# Antibody substitutions against a cadherin domain of Protocadherin Fat 4

The target is a cadherin domain of human Protocadherin Fat 4: LQAIESVNVVENWQAGHSIFQAKAVDPDEGVNGMVLYSLKQNPKNLFAINEKNGTISLLGPLDVHAGSYQIEILASDMGVPQLSSSVILTVYVHDVNDNSPVF

The starting antibody Fv, numbered sequentially along each chain, is: VH: QVQLVQSGAEVKKPGASVKVSCKASGYTSTNYFMHWVRQAPGQGLEWMGRIDDSKGYTKYAPRLQDRVTMTRDTSTSTVYMELSSLRSEDTAVYYCARSTDVDDDEYQPMLYWGQGTTVTVSS VL: DVVMTQSPLSLPVTLGQPASISCKSSQSLLDNLGNNLLNWFQQRPGQSPRRLIYKASNRQSGVPDRFSGSGSGTDFTLKISRVEAEDVGVYYCMQDLFDPITFGQGTRLEIK

The predicted pose of the binder on its target:
Amino acid sequence: LQAIESVNVVENWQAGHSIFQAKAVDPDEGVNGMVLYSLKQNPKNLFAINEKNGTISLLGPLDVHAGSYQIEILASDMGVPQLSSSVILTVYVHDVNDNSPVF
Amino acid sequence: QVQLVQSGAEVKKPGASVKVSCKASGYTSTNYFMHWVRQAPGQGLEWMGRIDDSKGYTKYAPRLQDRVTMTRDTSTSTVYMELSSLRSEDTAVYYCARSTDVDDDEYQPMLYWGQGTTVTVSS
Amino acid sequence: DVVMTQSPLSLPVTLGQPASISCKSSQSLLDNLGNNLLNWFQQRPGQSPRRLIYKASNRQSGVPDRFSGSGSGTDFTLKISRVEAEDVGVYYCMQDLFDPITFGQGTRLEIK
Repeated sequence: LQAIESVNVVENWQAGHSIFQAKAVDPDEGVNGMVLYSLKQNPKNLFAINEKNGTISLLGPLDVHAGSYQIEILASDMGVPQLSSSVILTVYVHDVNDNSPVF
Repeated sequence: QVQLVQSGAEVKKPGASVKVSCKASGYTSTNYFMHWVRQAPGQGLEWMGRIDDSKGYTKYAPRLQDRVTMTRDTSTSTVYMELSSLRSEDTAVYYCARSTDVDDDEYQPMLYWGQGTTVTVSS
Repeated sequence: DVVMTQSPLSLPVTLGQPASISCKSSQSLLDNLGNNLLNWFQQRPGQSPRRLIYKASNRQSGVPDRFSGSGSGTDFTLKISRVEAEDVGVYYCMQDLFDPITFGQGTRLEIK
């Protein structure tokens, strides 16, 4: 399992917008391996992933009161047997009127 | 090639409602947004909202959210925009505009445009 | 709402000369992936709008290379290196990072 990742989004970002690009490397295949991406956990089906390049996009409105959403990204190789791994992406949702200090 | 064909021109009285259709044809996948944009005579473009083809989620411009409703009929690949309580300032050309698929390599929110539908509100 | 301000609003140009249109947004259009979510549209008389530029500087397929976009954050520019007669129309910038999606007021390009 790769390291846990996080991104920040603003609640009024347009649906359809890309927020993250997953990248997985198949250590057994090197450059010859092909990795396909899917979402194992997709809270309220609010996210989409491009099967080939791992780009994650919004499908619907995010609720700032939820604070965050957790997405489980699955990367699978084309082998026989098929091998896969996953990572958790935490999507933090910020209020449009948030004046919090920048780190 | 995606084509969008809109319903014909409408003349309405103040206080009435109008419902404009936008039918998509050509090869399409399932996960895209249909946007509506209007243009009053001699004026610029105003985004009215969008509807998600697969789940029916809508987002409306705040200035119009009390009066606009968007729906879809997936069996006919048609999206509808209804605007109620019409006023003379709602006189405009109404366009539908479709995105590429959300999970496309190069997502683009308003790539395909309909021909426009003229709505005239007069007493 | 993000306010998009274009200048000039009217742009008379001699054929073959360059043209430049400014668009400023009230908020940064830079997203978390480093893209500027700013588009340029052209609307010829009597026609639907047509996208020219997406993500600030990428030319849409089929758009002549005399059109170019630049800028970042809040300040953006559309340039036409040599204006042709077919370029007459109204040009709009549009941001698509924030809901509601908003357009600039438009710049009317005319041949003088």

Every structure and binding effect described here is predicted by computation, not measured.

## The heavy-chain loops and CDR-L3

The first mutant is H:F33→H (H: and L: mark the antibody's heavy and light chains; target residues have no prefix). The original phenylalanine, in CDR-H1, rests against A15, G16 and L59. Computed binding is essentially unchanged, and the starting design remains the running best. Histidine keeps only the A15 contact, and H:D105 loses its hydrogen bonds to N50 and N53, suggesting that these bonds are dispensable.

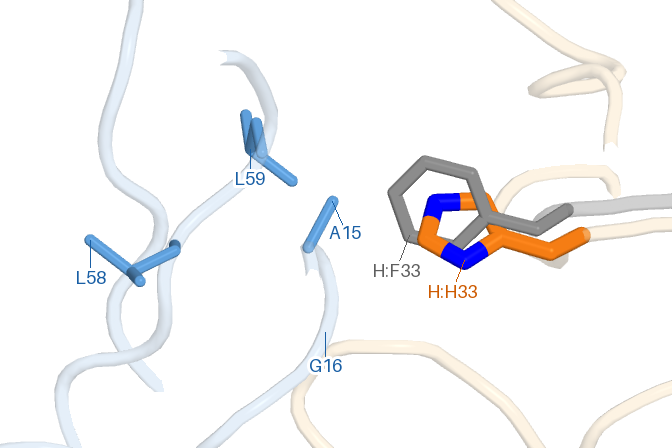
H:F33→H beside A15, G16, L58 and L59, with the old side chain gray, the new one orange and target residues blue. The close-ups each come from a single predicted structure, whose polar contacts are dashed; some don't hold up in repeat predictions, and the text doesn't count them.

In H:P109→L/L:L97→K/L:F98→D, the CDR-H3 proline grazes Q14, while in CDR-L3 the leucine contacts W13 and H17 and the phenylalanine contacts N12 and W13. The combination is predicted to be harmless but no help, and is not kept. Both charged replacements give up packing, although L:K97 retains a backbone hydrogen bond with Q14. New contacts, including those of H:L109 and H:R50 with Q14, may compensate.

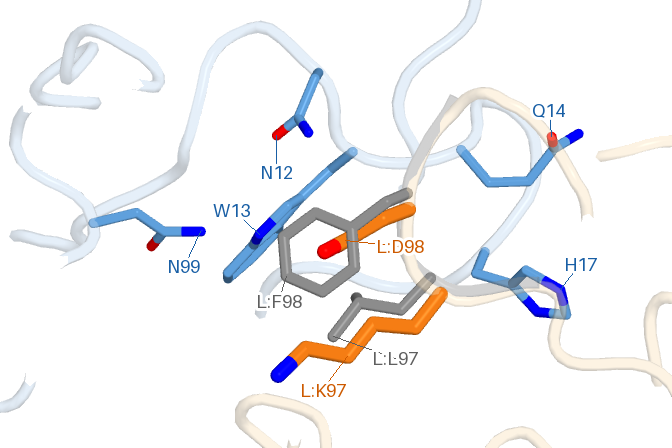
L:L97→K/L:F98→D near target residues N12, W13, Q14, H17 and N99.

H:F33→I/H:D105→R/L:D96→H changes the ring over A15, G16 and L59, the aspartate bonded to N50 and N53, and a CDR-L3 aspartate whose backbone bonds to Q14. This mutant is expected to be a weaker binder. It cannot be placed reliably on the target, so contacts offer no explanation.

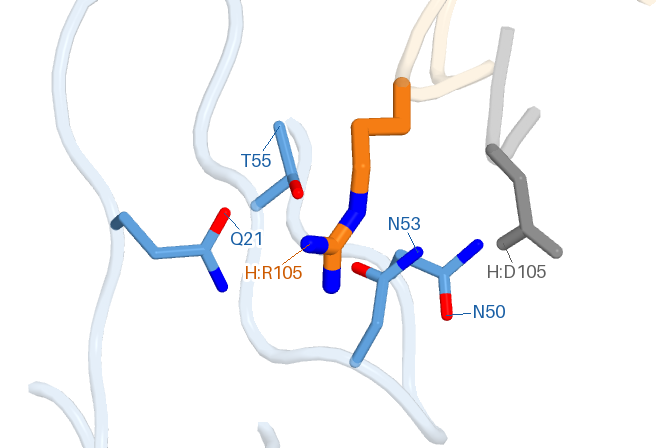
H:D105→R with Q21, N50, N53 and T55.

L:F98→L alone replaces the ring lying against N12 and W13. Computed binding goes up, and this becomes the running best. Leucine keeps the N12 contact but leaves W13, which L:D31 now touches instead of H17. Meanwhile H:Y107 and the L:D96 backbone pick up H17. A smaller hydrophobic side chain may let the neighboring loops settle more favorably.

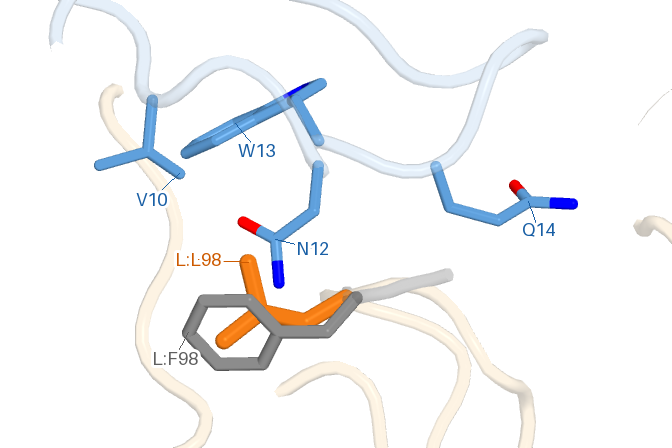
L:F98→L beside V10, N12, W13 and Q14.

H:Y107→F/L:D96→Y/L:L98→N alters a tyrosine lying on G16 and H17, the aspartate now hydrogen-bonded to H17, and the new leucine at N12. It is expected to reduce affinity greatly, and no dependable bound arrangement emerges. Crowding near H17 or a polar residue at L:98 could be responsible, but the effects cannot be separated.

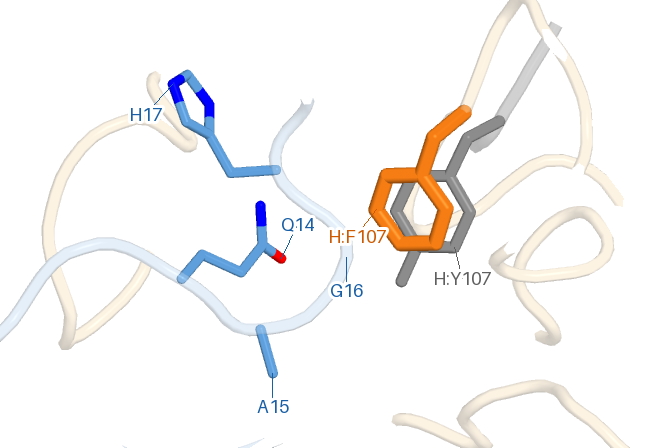
H:Y107→F with Q14, A15, G16 and H17.

## CDR-H3 and the light-chain loops

H:L111→A shortens a CDR-H3 residue that has no consistent contact with the target. The substitution is predicted to be harmful. Contacts shift elsewhere: H:D105 loses its bond to N50, while others appear, including one from H:Y57 to the K44 backbone. These shifts do not clearly explain the result; the leucine may support the loop from within the antibody.

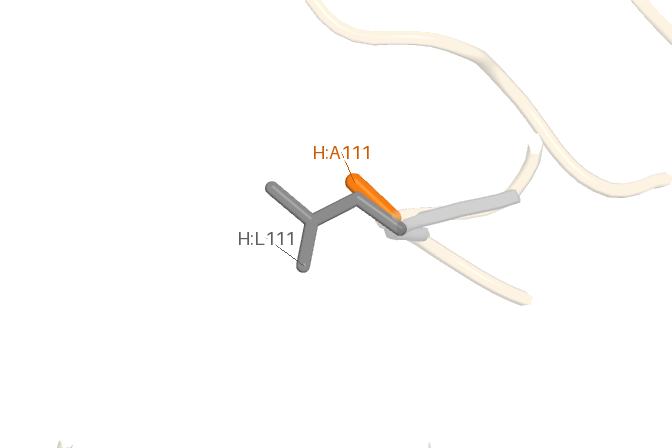
H:L111→A, with no target residue near enough to draw.

In H:S29→F/H:D103→L/L:L33→F, the CDR-H1 serine has no regular target partner, the CDR-H3 aspartate bonds to N50 through its backbone, and the CDR-L1 leucine touches S18, F20 and Q21. The mutant is slightly superior by the score, and all three substitutions carry forward. H:L103 keeps the backbone bond and adds packing against A48 and I49, while L:F33 covers I19 as well. H:F29 still makes no lasting contact. Broader nonpolar coverage of the target's strands plausibly helps, though no substitution is tested alone.

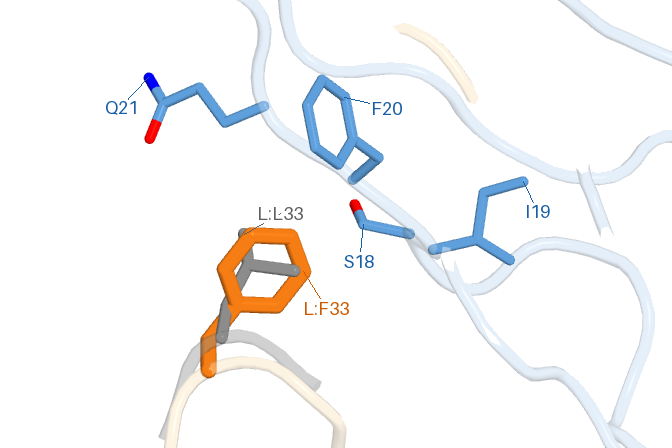
L:L33→F along S18, I19, F20 and Q21.

H:V102→S/H:Y107→F/L:D99→N replaces the valine against G16 and L59, the tyrosine on G16 and H17, and an aspartate that touches Q14 and bonds to N12 through its backbone. Computed binding goes down slightly. Phenylalanine preserves the tyrosine's contacts, and asparagine adds hydrogen bonds along N12, W13 and Q14. Serine gains a backbone bond to S57 but loses L59, a hydrophobic contact that may be worth more than the added bonds.

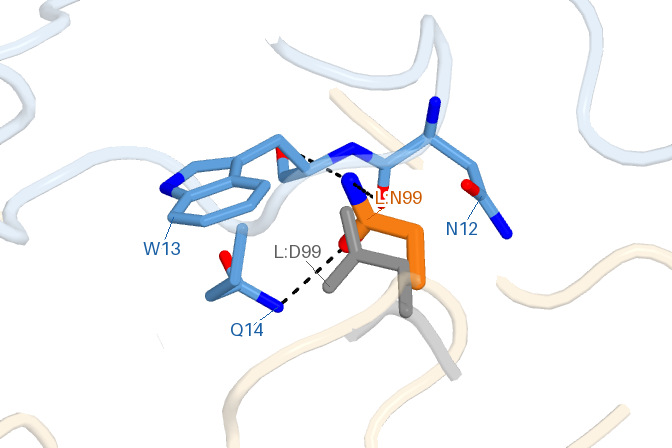
L:D99→N beside N12, W13 and Q14.

## Around L59 and Q14

H:D52→L/H:K55→E/L:I101→V changes two CDR-H2 residues at the fringe of L59, the lysine also skirting N45, and a CDR-L3 isoleucine that rests on Q14. Together they are expected to enhance affinity, giving a new running best. H:L52 now packs against L59, whereas H:E55 and L:V101 only brush N45 and Q14, respectively. Offering a hydrophobic target residue a leucine instead of a carboxylate is an attractive explanation, but the credit belongs to the set.

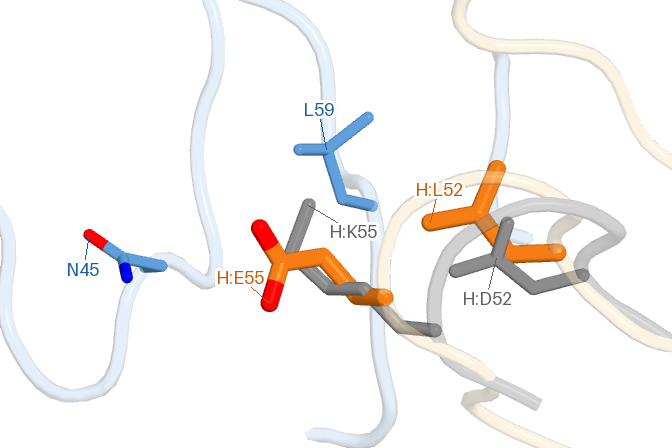
H:D52→L/H:K55→E near N45 and L59.

H:E55→Q/H:V102→L/L:D99→N revisits the glutamate near N45, the valine on G16 and L59, and the aspartate at N12 and Q14. Computed binding goes down sharply. L:N99 again adds hydrogen bonds, and H:Q55 stays peripheral. However, both H:L102 and H:F33 lack the L59 contact, and L:N32 loses its bond to the I19 backbone. Leucine is hydrophobic too, so the site may depend on valine's compact, branched shape.

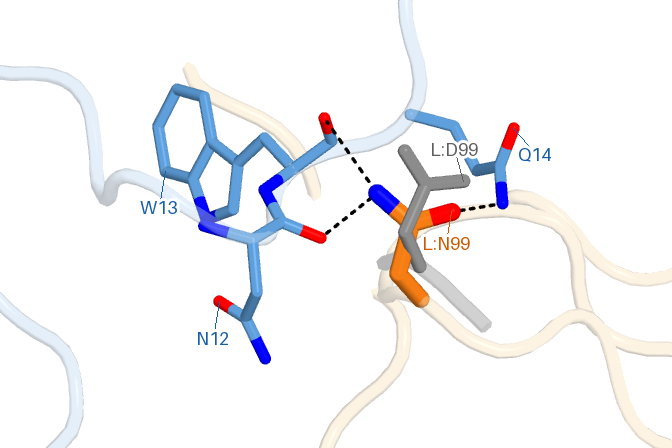
L:D99→N with the target loop residues N12, W13 and Q14.

H:Y57→F removes the hydroxyl from a CDR-H2 tyrosine that bonds to the K44 backbone and lies against L46, G60 and P61. Predicted affinity holds about level, and the running best keeps tyrosine. Phenylalanine loses the hydrogen bond but retains the packing and adds N45 and L59. The ring probably matters more than its hydroxyl.

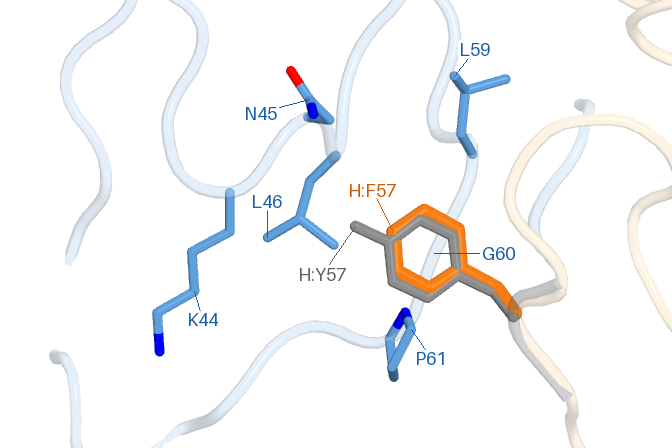
H:Y57→F among K44, N45, L46, L59, G60 and P61.

H:V102→N/H:Y107→N/L:V101→L changes both CDR-H3 residues covering G16, which also touch L59 and H17, respectively, and the valine at the edge of Q14. This is expected to be a much weaker binder. H:N102 keeps L59 and L:L101 reaches Q14, but neither asparagine packs against G16. Hydrogen bonds to S57 and the G16 backbone appear instead. These likely repay too little of the cost of losing packing and drawing polar groups out of water.

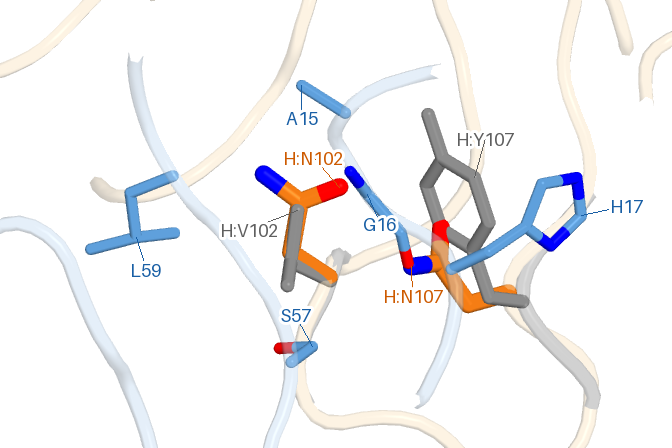
H:V102→N/H:Y107→N around A15, G16, H17, S57 and L59.

In H:H35→S/H:V102→N/L:L98→T, the CDR-H1 histidine just reaches Q14, the valine sits on G16 and L59, and the leucine meets N12. The mutant is far inferior by the score. Threonine still touches N12, but serine has no stable partner, and asparagine trades the valine's packing for a backbone bond to S57. Lost packing at H:102 is again a suspect, though the other substitutions may contribute.

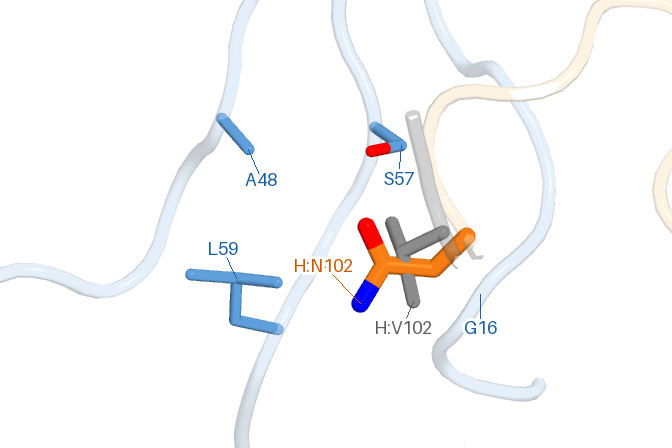
H:V102→N with G16, A48, S57 and L59.

## The stretch from N12 to Q21

H:E55→K/L:L98→F/L:V101→I restores three starting residues, replacing the leucine on N12 and two side chains in marginal contact with N45 and Q14. The reversal is expected to reduce affinity. Lysine now contacts L59, phenylalanine W13 and isoleucine Q14, but H:F33 loses G16 and L59, and H:Y57 loses its K44 bond. Local gains may come at the expense of the overall fit, consistent with the earlier preference for leucine at L:98.

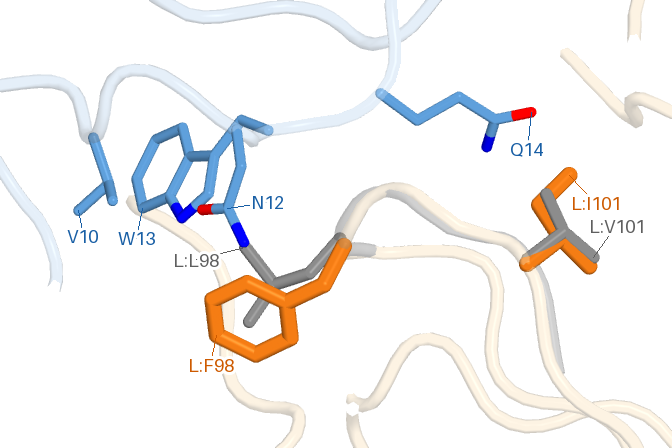
L:L98→F/L:V101→I near V10, N12, W13 and Q14.

H:V102→S/L:F33→S/L:D96→W replaces the valine on G16 and L59, the ring spanning S18 to Q21, and the aspartate bonded to Q14 and H17. It is predicted to be very harmful. Neither serine retains its predecessor's packing, and tryptophan touches Q14 without the aspartate's hydrogen bonds. H:L103 also loses A48, I49 and N50. Disruption of several patches at once probably accounts for the large drop.

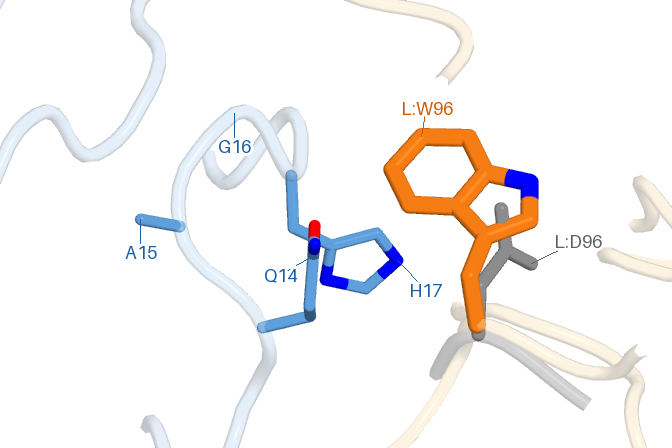
L:D96→W beside Q14, A15, G16 and H17.

H:Y57→L/L:F33→Y/L:L98→N alters the tyrosine at K44, L46, G60 and P61, the phenylalanine along S18 to Q21, and the leucine on N12. Computed binding goes down steeply, and the modelled placement is too uncertain to read contacts from. The other mutant containing L:L98→N behaves similarly, which casts suspicion on that substitution without isolating it.

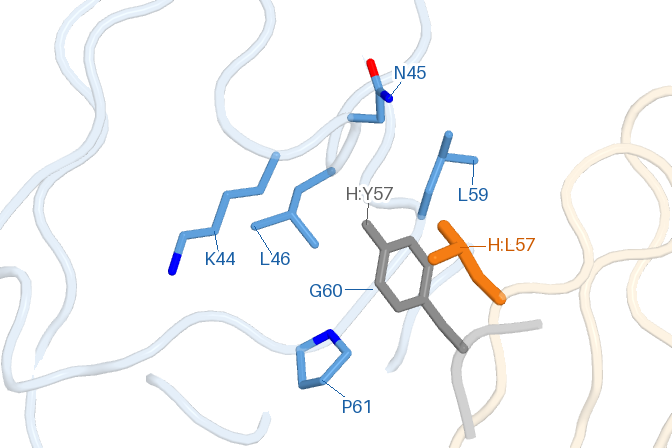
H:Y57→L with K44, N45, L46, L59, G60 and P61.

## The whole interface

The overall best carries H:S29→F/H:D52→L/H:K55→E/H:D103→L/L:L33→F/L:F98→L/L:I101→V. It is expected to be a much stronger binder than the starting design, with moderate confidence in its predicted interface.

Its sequence is: VH: QVQLVQSGAEVKKPGASVKVSCKASGYTFTNYFMHWVRQAPGQGLEWMGRILDSEGYTKYAPRLQDRVTMTRDTSTSTVYMELSSLRSEDTAVYYCARSTDVLDDEYQPMLYWGQGTTVTVSS VL: DVVMTQSPLSLPVTLGQPASISCKSSQSLLDNFGNNLLNWFQQRPGQSPRRLIYKASNRQSGVPDRFSGSGSGTDFTLKISRVEAEDVGVYYCMQDLLDPVTFGQGTRLEIK

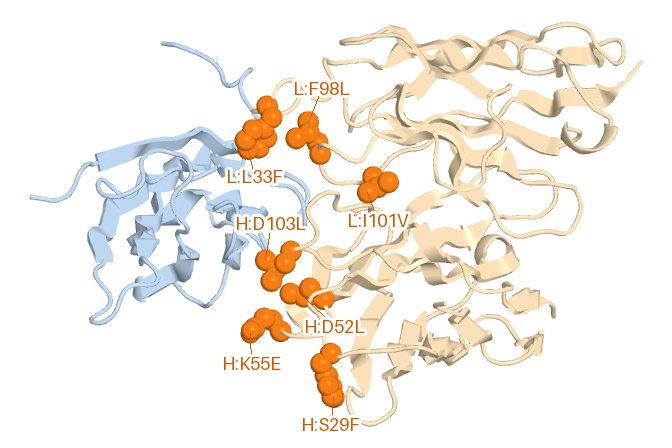
The final complex, with the target pale blue, the antibody pale orange and side chains that differ from the start as orange spheres.

The predictions favor well-fitted hydrophobic cover over G16 and L59, supplied by H:F33, H:L52, H:V102 and H:Y107, although histidine is tolerated at H:33. Around that center, they favor an aromatic ring at H:57 against L46, G60 and P61. More tentatively, they favor leucine at H:103 against A48 and I49, and phenylalanine at L:33 along S18 to Q21.

On the loop from N12 to H17, the favored design uses backbone hydrogen bonds from L:D96, L:L97 and L:D99, plus a side-chain bond from L:D96 to H17. Leucine in place of phenylalanine at L:98 is the one predicted gain traced to a single substitution.

The predictions argue against trimming H:L111 to alanine, even though it lacks a steady target contact. They also discourage replacing H:V102, putting a bulky ring at L:96, or placing asparagine or threonine at L:98, though that evidence comes from combined substitutions. Across these mutants, extra hydrogen bonds are an unreliable replacement for close packing.